# A nanobody on a GST-domain surface, round by round

Our target is a glutathione S-transferase domain-containing protein from Nostocales, and the stretch we work with may be just one domain of it. The binder is a nanobody, a single antibody domain that reaches its target mostly through three loops: CDR1, CDR2 and CDR3.

Target: MNRTLYYHQQSNFLLKIRILLAEKNLDCELFEINLANKPPEFIKISPIGQVPVFVDEDGTVIWDSTLIAEYLDETYPQRSLLPKRFPHTA

Starting design: QVQLQESGGGLVQAGGSLRLSCAASGSTSRIFYTGWYRQAPGKEREFVAGILGRGKIRYADSVKGRFTISRDNDTVYLQMNSLKPEDTAVYYCAAILRGGGEDDDAGHYWGQGTQVTVSS

A model of the two together, with the target as the first chain:
Amino acid sequence: MNRTLYYHQQSNFLLKIRILLAEKNLDCELFEINLANKPPEFIKISPIGQVPVFVDEDGTVIWDSTLIAEYLDETYPQRSLLPKRFPHTA
Amino acid sequence: QVQLQESGGGLVQAGGSLRLSCAASGSTSRIFYTGWYRQAPGKEREFVAGILGRGKIRYADSVKGRFTISRDNDTVYLQMNSLKPEDTAVYYCAAILRGGGEDDDAGHYWGQGTQVTVSS
Repeated sequence: MNRTLYYHQQSNFLLKIRILLAEKNLDCELFEINLANKPPEFIKISPIGQVPVFVDEDGTVIWDSTLIAEYLDETYPQRSLLPKRFPHTA
Repeated sequence: QVQLQESGGGLVQAGGSLRLSCAASGSTSRIFYTGWYRQAPGKEREFVAGILGRGKIRYADSVKGRFTISRDNDTVYLQMNSLKPEDTAVYYCAAILRGGGEDDDAGHYWGQGTQVTVSS
């Protein structure tokens, strides 16, 4: 339940990760970081102060856009193996 | 807790080779990811190469074909071939632990760095 993705601006990376989370049915809160005034609690989980940062339910903290995607695929392989098909309905 | 110790840096001529080692100790069974990063003077720290717990490997485009990351137990290696002056930097090893964030450092650990200098 307590998954959080910290980001700065809309980006192709943010869109990719949102799609990946949705395909894997993973609930995640999105938290925008002001890079000019970072909260102290954010510095603890990102010592370099950079975004994106993903925090998983078990406390795992991942801090690299490509690594977040690889982490999600390795940790939650479900749904990434099955094509999603929904016929047109009314 | 995890402690990381880099070694293998030094001065080398362009076209030469070095092998960096990152030895991990402590709670090493929790390591999900080990990576190499580098920082040249006046620049930001940048990704070089990384290896995940199941062995998947990534490289920065600037080092593909020249650098090779590998792992043997709790030691991760970076074989650097065909070195160029622009590879000059302090190289840092970093580890990410599963279930981090309960400690003050969020389960992210860094070594002290090892200097690589490529001349000529």

Both chains are numbered sequentially from their first residue.

Let us look at how the starting design sits. The target offers a helix carrying T66, L67, E70, Y71, E74 and T75, and beside it a strand running through T60, V61, I62 and W63. The binder's CDR1 and CDR2 lie over the helix: F32 rests on target I62, Y71 and E74, Y33 covers L67, R54 pairs with E74, and K56 pairs with E70. CDR3 lies along the strand, where I96 and H108 both meet W63.

Everything that follows, structures and outcomes alike, is computed rather than measured: plausible, but untested at the bench. Each round makes its edits on the best design so far, which I call the parent. Before each outcome, try a guess.

## CDR3, between helix and strand

Round one is R98W. In the parent, the R98 side chain sits in CDR3 and hydrogen-bonds to target T75, at the end of the helix. The edit swaps a long, charged side chain for a broad aromatic one.

It ranks worse, so the parent stays. W98 now lies against target Y71 and T75, and nearby A94 and I96 pick up contacts with W63 and I62. More surface is touched, yet the result drops. A likely reason is the lost positive charge, since this end of the helix carries the acidic E74.

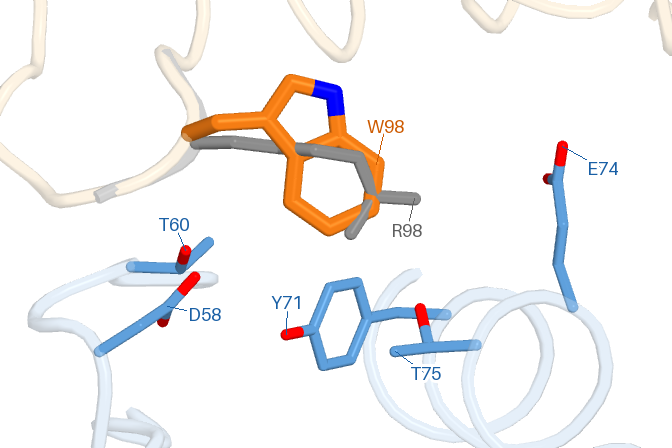
Close-up of R98W, with the old side chain in gray, the new one in orange and target residues, among them Y71, E74 and T75, in blue. Each close-up shows one of several predicted models, with close polar atoms joined by dashes; the text follows the consensus of the predictions, so the two can differ.

Round two stays in the same loop with two edits, I96L and G100S. I96 rests on target W63, while G100 only grazes D58, G59 and T60.

In silico, the pair performs about level with the parent, which is kept. L96 reaches both I62 and W63, and S100 stays near D58 alone. F32 gains T60, but A106 lets go of I45 and H108 loses its hydrogen bond to the backbone of V61. Leucine and isoleucine are similar in size and equally greasy, which may be why so little changes.

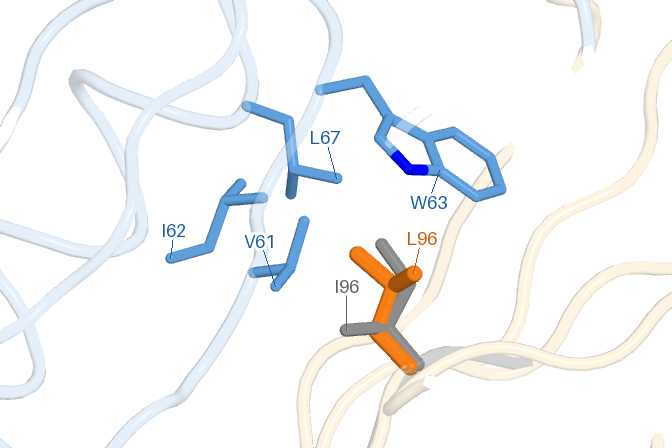
Close-up of I96L, with target residues V61, I62, W63 and L67.

## Position 32 and the far side of CDR3

Round three pairs F32W with D103P. F32, in CDR1, lies against target I62, Y71 and E74. D103, out in CDR3, has no steady contact with the target.

This combination outperforms the parent in silico and becomes the new parent. W32 keeps all three of the old contacts and adds a hydrogen bond to E74. P103 still touches nothing steadily, while A94 gains W63 and I96 gains I62. Tryptophan's larger aromatic face, with a polar group on it, plausibly suits a spot that is part greasy and part acidic. But the two edits arrive together, so we can't say how much of the gain belongs to either.

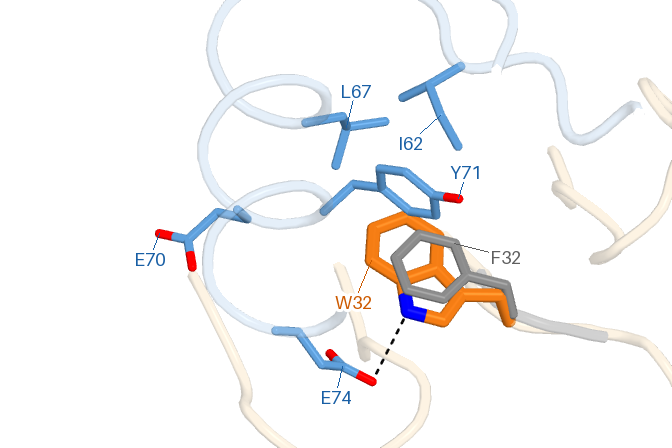
Close-up of F32W, with target residues I62, L67, E70, Y71 and E74.

Round four is H108N, late in CDR3. H108 rests on the target's strand, against V61 and W63. Asparagine is smaller, still polar, and has no ring.

The edit is computed to be favorable, and N108 is carried forward. The new side chain leaves V61 and W63 and settles against target P47, in a neighboring loop, while W32 loses its touch on I62. On paper that looks like a loss of contact, so the contacts don't explain the improvement.

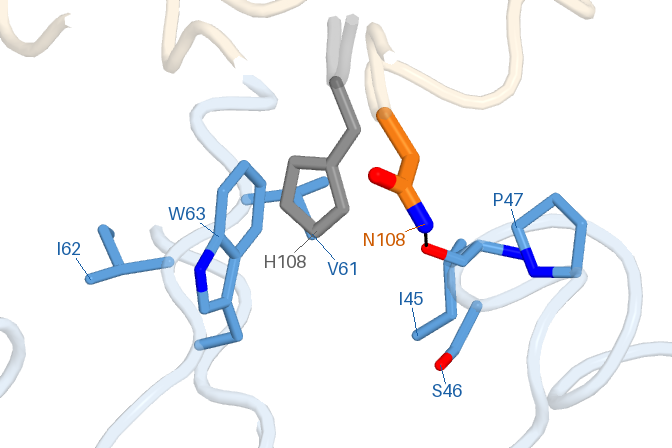
Close-up of H108N, with target residues I45, P47, V61 and W63 among those drawn.

Round five brings two edits, W32V and I96R. By now W32 covers target E70, Y71 and E74 and hydrogen-bonds to E74, while I96 sits on I62 and W63. One edit trims a large aromatic to a small greasy residue; the other puts a charge where a greasy residue was.

The double edit scores far below the parent, which stands. The model can no longer place the binder with any confidence, so there are no new contacts to read. Valine is too small to replace tryptophan's broad surface, and a charge facing I62 and W63 has little to pair with; either could contribute, and this round can't separate them.

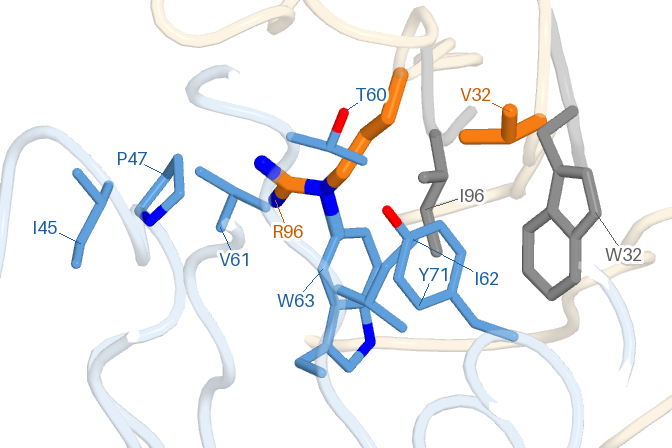
Close-up of W32V and I96R, with target residues I62, W63 and Y71 among those drawn.

## CDR2 over the acidic helix

Round six is R54Q. R54, in CDR2, lies along target E74 and forms a salt bridge with it. Glutamine is polar too, but carries no charge.

The result is near enough a tie, and the parent is unchanged. Q54 still rests against E74; only the salt bridge is gone. Perhaps that charge pair, exposed to water, is worth little here.

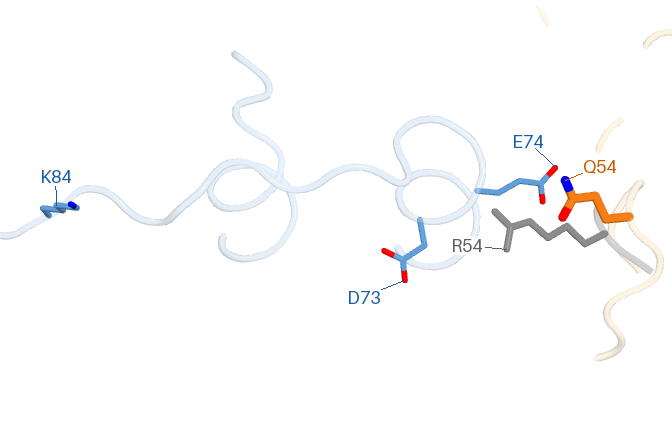
Close-up of R54Q, with target residues D73, E74 and K84.

Round seven moves along CDR2 to R58M. In the parent, R58 lies against target T66. Methionine is also long and flexible, but greasy and uncharged.

Again there is no real difference, and R58 stays. M58 shifts from T66 to L67, and over in CDR3 R98 loses its contact with Y71. One greasy contact replacing a modest one may simply come out even.

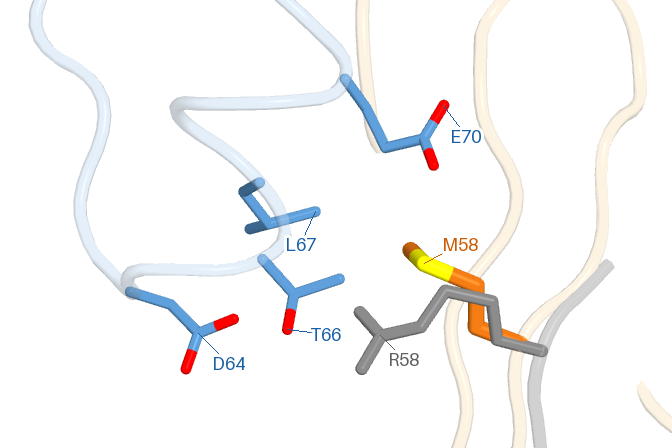
Close-up of R58M, with target residues D64, T66, L67 and E70.

## The glycines and the root of CDR3

Round eight fills in two glycines, with G99L and G107A. The backbone of G99 hydrogen-bonds to target T60, and G107 just grazes V61.

The new design ranks level with the parent, which remains in place. L99 keeps the backbone hydrogen bond and adds contact with G59 and T60, and A107 now rests on V61. W32 trades E74 for I62, G100's backbone bonds to D58, and N108 gains W63. That is a longer list of contacts with nothing to show for it, and the contacts alone don't say why.

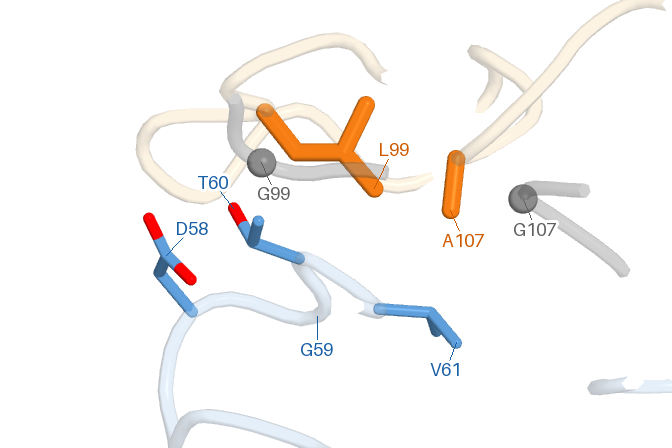
Close-up of G99L and G107A, with target residues D58, G59, T60 and V61.

Round nine combines A94G with R98Y. A94, at the root of CDR3, rests on target W63. R98 is busy: it lies against Y71, forms a salt bridge with E74 and hydrogen-bonds to T75.

Together these edits are computed to be unfavorable, and neither is kept. G94 only skims W63, and Y98 holds on to Y71 alone. Elsewhere W32 gains I62, R58 pairs with E70, and N108 bonds to W63 as Y37 gives up its own bond there. Losing the positive charge beside E74 is a reasonable suspect, as it was for tryptophan at this position, but the A94G edit may share the blame.

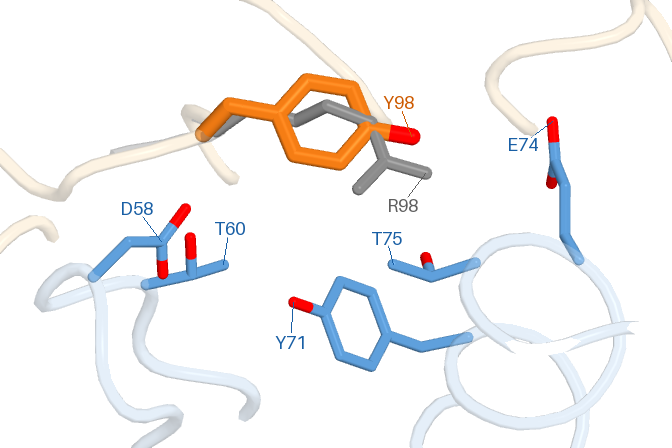
Close-up of R98Y, with target residues D58, T60, Y71, E74 and T75.

## CDR2 and CDR1, side by side on the helix

Round ten returns to position 58 with R58Y. R58 still lies against target T66. Tyrosine gives up the charge and brings a ring with a hydroxyl.

This one scores above the parent and replaces it. Y58 keeps T66, and it also lies against E70 and hydrogen-bonds to it. A side chain that is both aromatic and polar can probably use a greasy patch and an acid at once, which methionine could not.

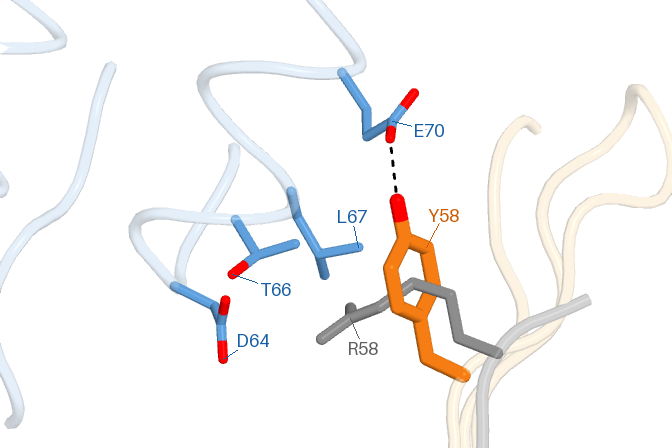
Close-up of R58Y, with target residues D64, T66, L67 and E70.

Round eleven is W32Y. W32 now spreads over target L67, E70, Y71 and E74, with its hydrogen bond to E74. Tyrosine is also aromatic and polar, but smaller.

Y32 underperforms in silico, and W32 stays. The hydrogen bond to E74 survives, as does the contact with Y71, and I62 is gained; but L67 and E70 are lost, and R98 lets go of Y71. Sheer aromatic size seems the likeliest difference.

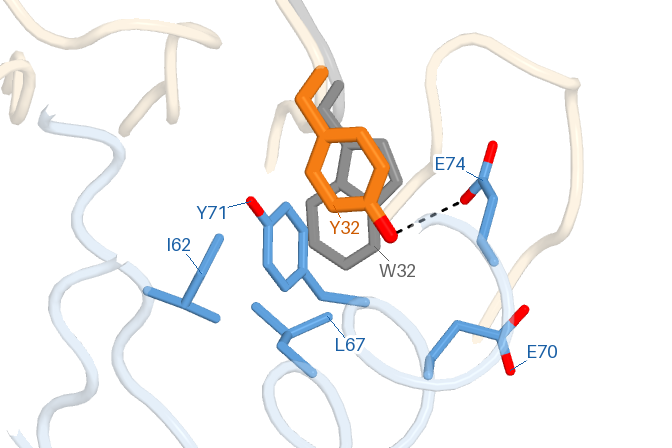
Close-up of W32Y, with target residues I62, L67, E70, Y71 and E74.

Round twelve goes next door to Y33S. Y33 covers target L67 with its ring. Serine is small and polar.

The edit ranks worse than the parent, which is retained. S33 has no steady contact with the target, though W32 does pick up I62. Serine is probably too short and too polar to cover a greasy leucine.

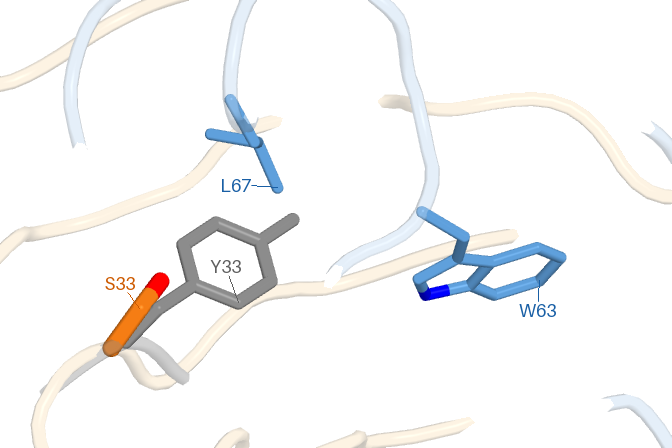
Close-up of Y33S, with target residues W63 and L67.

## The tip of CDR3, and back to the helix

Round thirteen is G101Y, at the tip of CDR3. G101 does no more than brush target G59. The edit puts a large ring where there was no side chain at all.

It makes no meaningful difference, and the parent holds. Y101 finds no steady contact on the target, so it likely points into open water, neither helping nor harming.

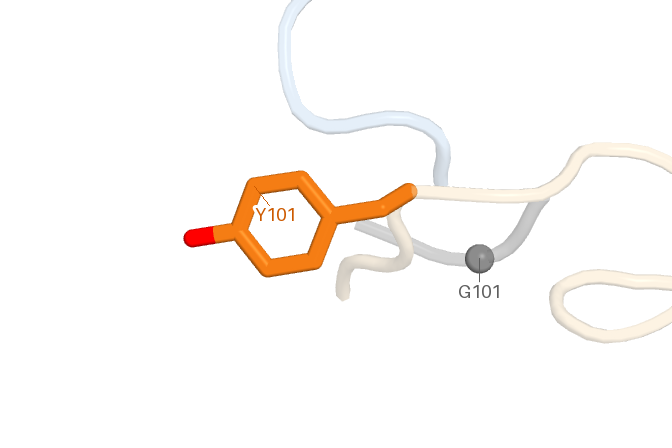
Close-up of G101Y, with the old binder laid onto the new pose and no target residue close enough to be drawn.

Round fourteen joins Y33K and Y58E. Y33 covers target L67; Y58 rests on T66 and E70 and hydrogen-bonds to E70. One edit brings in a positive charge, the other a negative one.

The pair scores far below the parent and is dropped. K33 still lies along L67, but E58 sits close to E70. W32 gains I62, and Y37 swaps its hydrogen bond with W63 for simple contact. Two acids side by side should repel, which makes E58 a plausible culprit, though K33 can't be cleared.

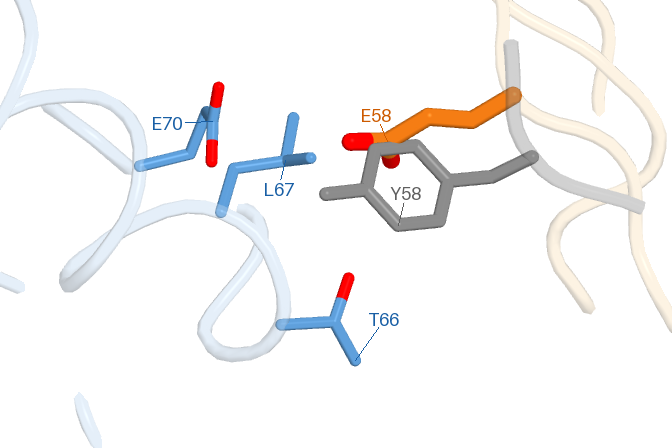
Close-up of Y58E, with target residues T66, L67 and E70.

Round fifteen repeats G101Y, now with A106G. G101 still only brushes target G59, while A106 rests on I45.

The outcome is on a par with the parent, which stays as it is. This time Y101 does land, against I45, G59 and V61, with a backbone-to-backbone hydrogen bond to G59. G106 merely skims K44, I45 and V61. The tyrosine's gain may be offset by the alanine's loss, but with both edits made at once that is a guess.

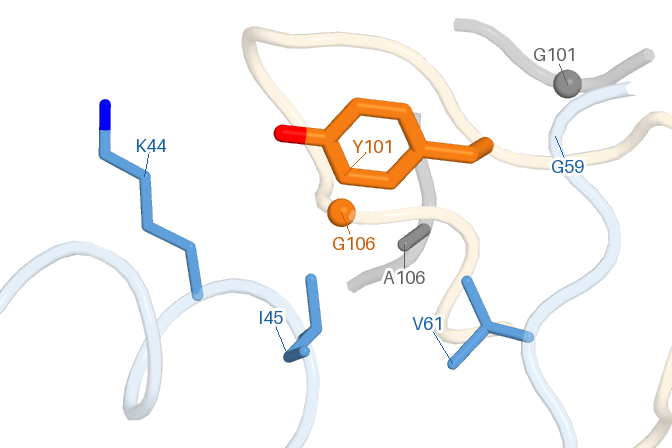
Close-up of G101Y and A106G, with target residues K44, I45, G59 and V61.

Round sixteen tries W32V by itself. W32 lies over target L67, E70, Y71 and E74 and hydrogen-bonds to E74.

Alone, the edit is computed to be strongly unfavorable, and W32 remains. Once more the model finds no placement it trusts, so there are no new contacts to describe. Valine has neither the aromatic breadth nor the polar group of tryptophan. This also shows that W32V is enough to cause a collapse like the one in round five, leaving the effect of I96R unknown.

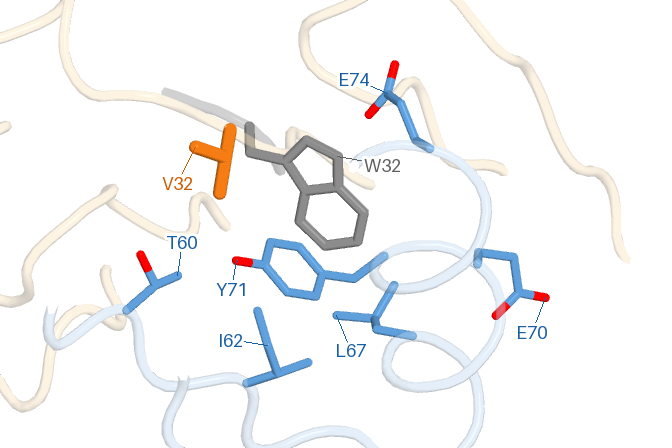
Close-up of W32V, with target residues I62, L67, E70, Y71 and E74 among those drawn.

## What this target wants from a binder

The best design overall is the parent that came out of round ten, carrying F32W, D103P, H108N and R58Y. It ranks far better than the starting design, though the model is only moderately confident in its interface.

Final design: QVQLQESGGGLVQAGGSLRLSCAASGSTSRIWYTGWYRQAPGKEREFVAGILGRGKIYYADSVKGRFTISRDNDTVYLQMNSLKPEDTAVYYCAAILRGGGEPDDAGNYWGQGTQVTVSS

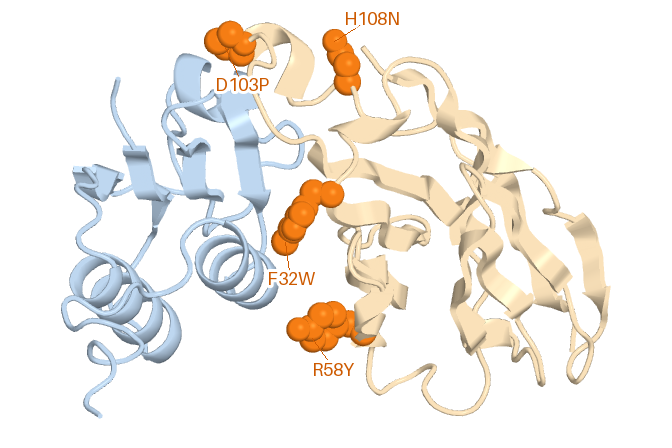
The whole final complex, target in pale blue and binder in pale orange, with the side chains that differ from the start as orange spheres.

The predictions favor a binder that covers the target's helix with aromatic side chains that can also hydrogen-bond. Position 32 matters most clearly: tryptophan, spread over L67, E70, Y71 and E74, ranks above tyrosine and far above valine. Position 33 wants a ring over L67, not serine. Position 58 does best with tyrosine, which serves T66 and E70 together; arginine and methionine are level with each other, just behind it.

Charge matters too. The helix shows E70 and E74, so positive or neutral polar partners suit it, and an acid at position 58 is best avoided, even though it was tried only alongside Y33K. At position 98, arginine is favored over tryptophan, and probably over tyrosine, which was tested only with A94G. At position 54 the charge seems optional, since glutamine does as well.

Along the strand, position 96 wants a greasy residue against I62 and W63; leucine appears to serve as well as isoleucine. Asparagine is preferred to histidine at 108, for reasons the contacts don't reveal, and the value of P103 can't be separated from that of W32. The glycines of CDR3 tolerate larger side chains, but filling them earns nothing here. That is perhaps the broadest lesson: extra contacts alone don't predict a better design, and the kind of side chain that makes them counts for more.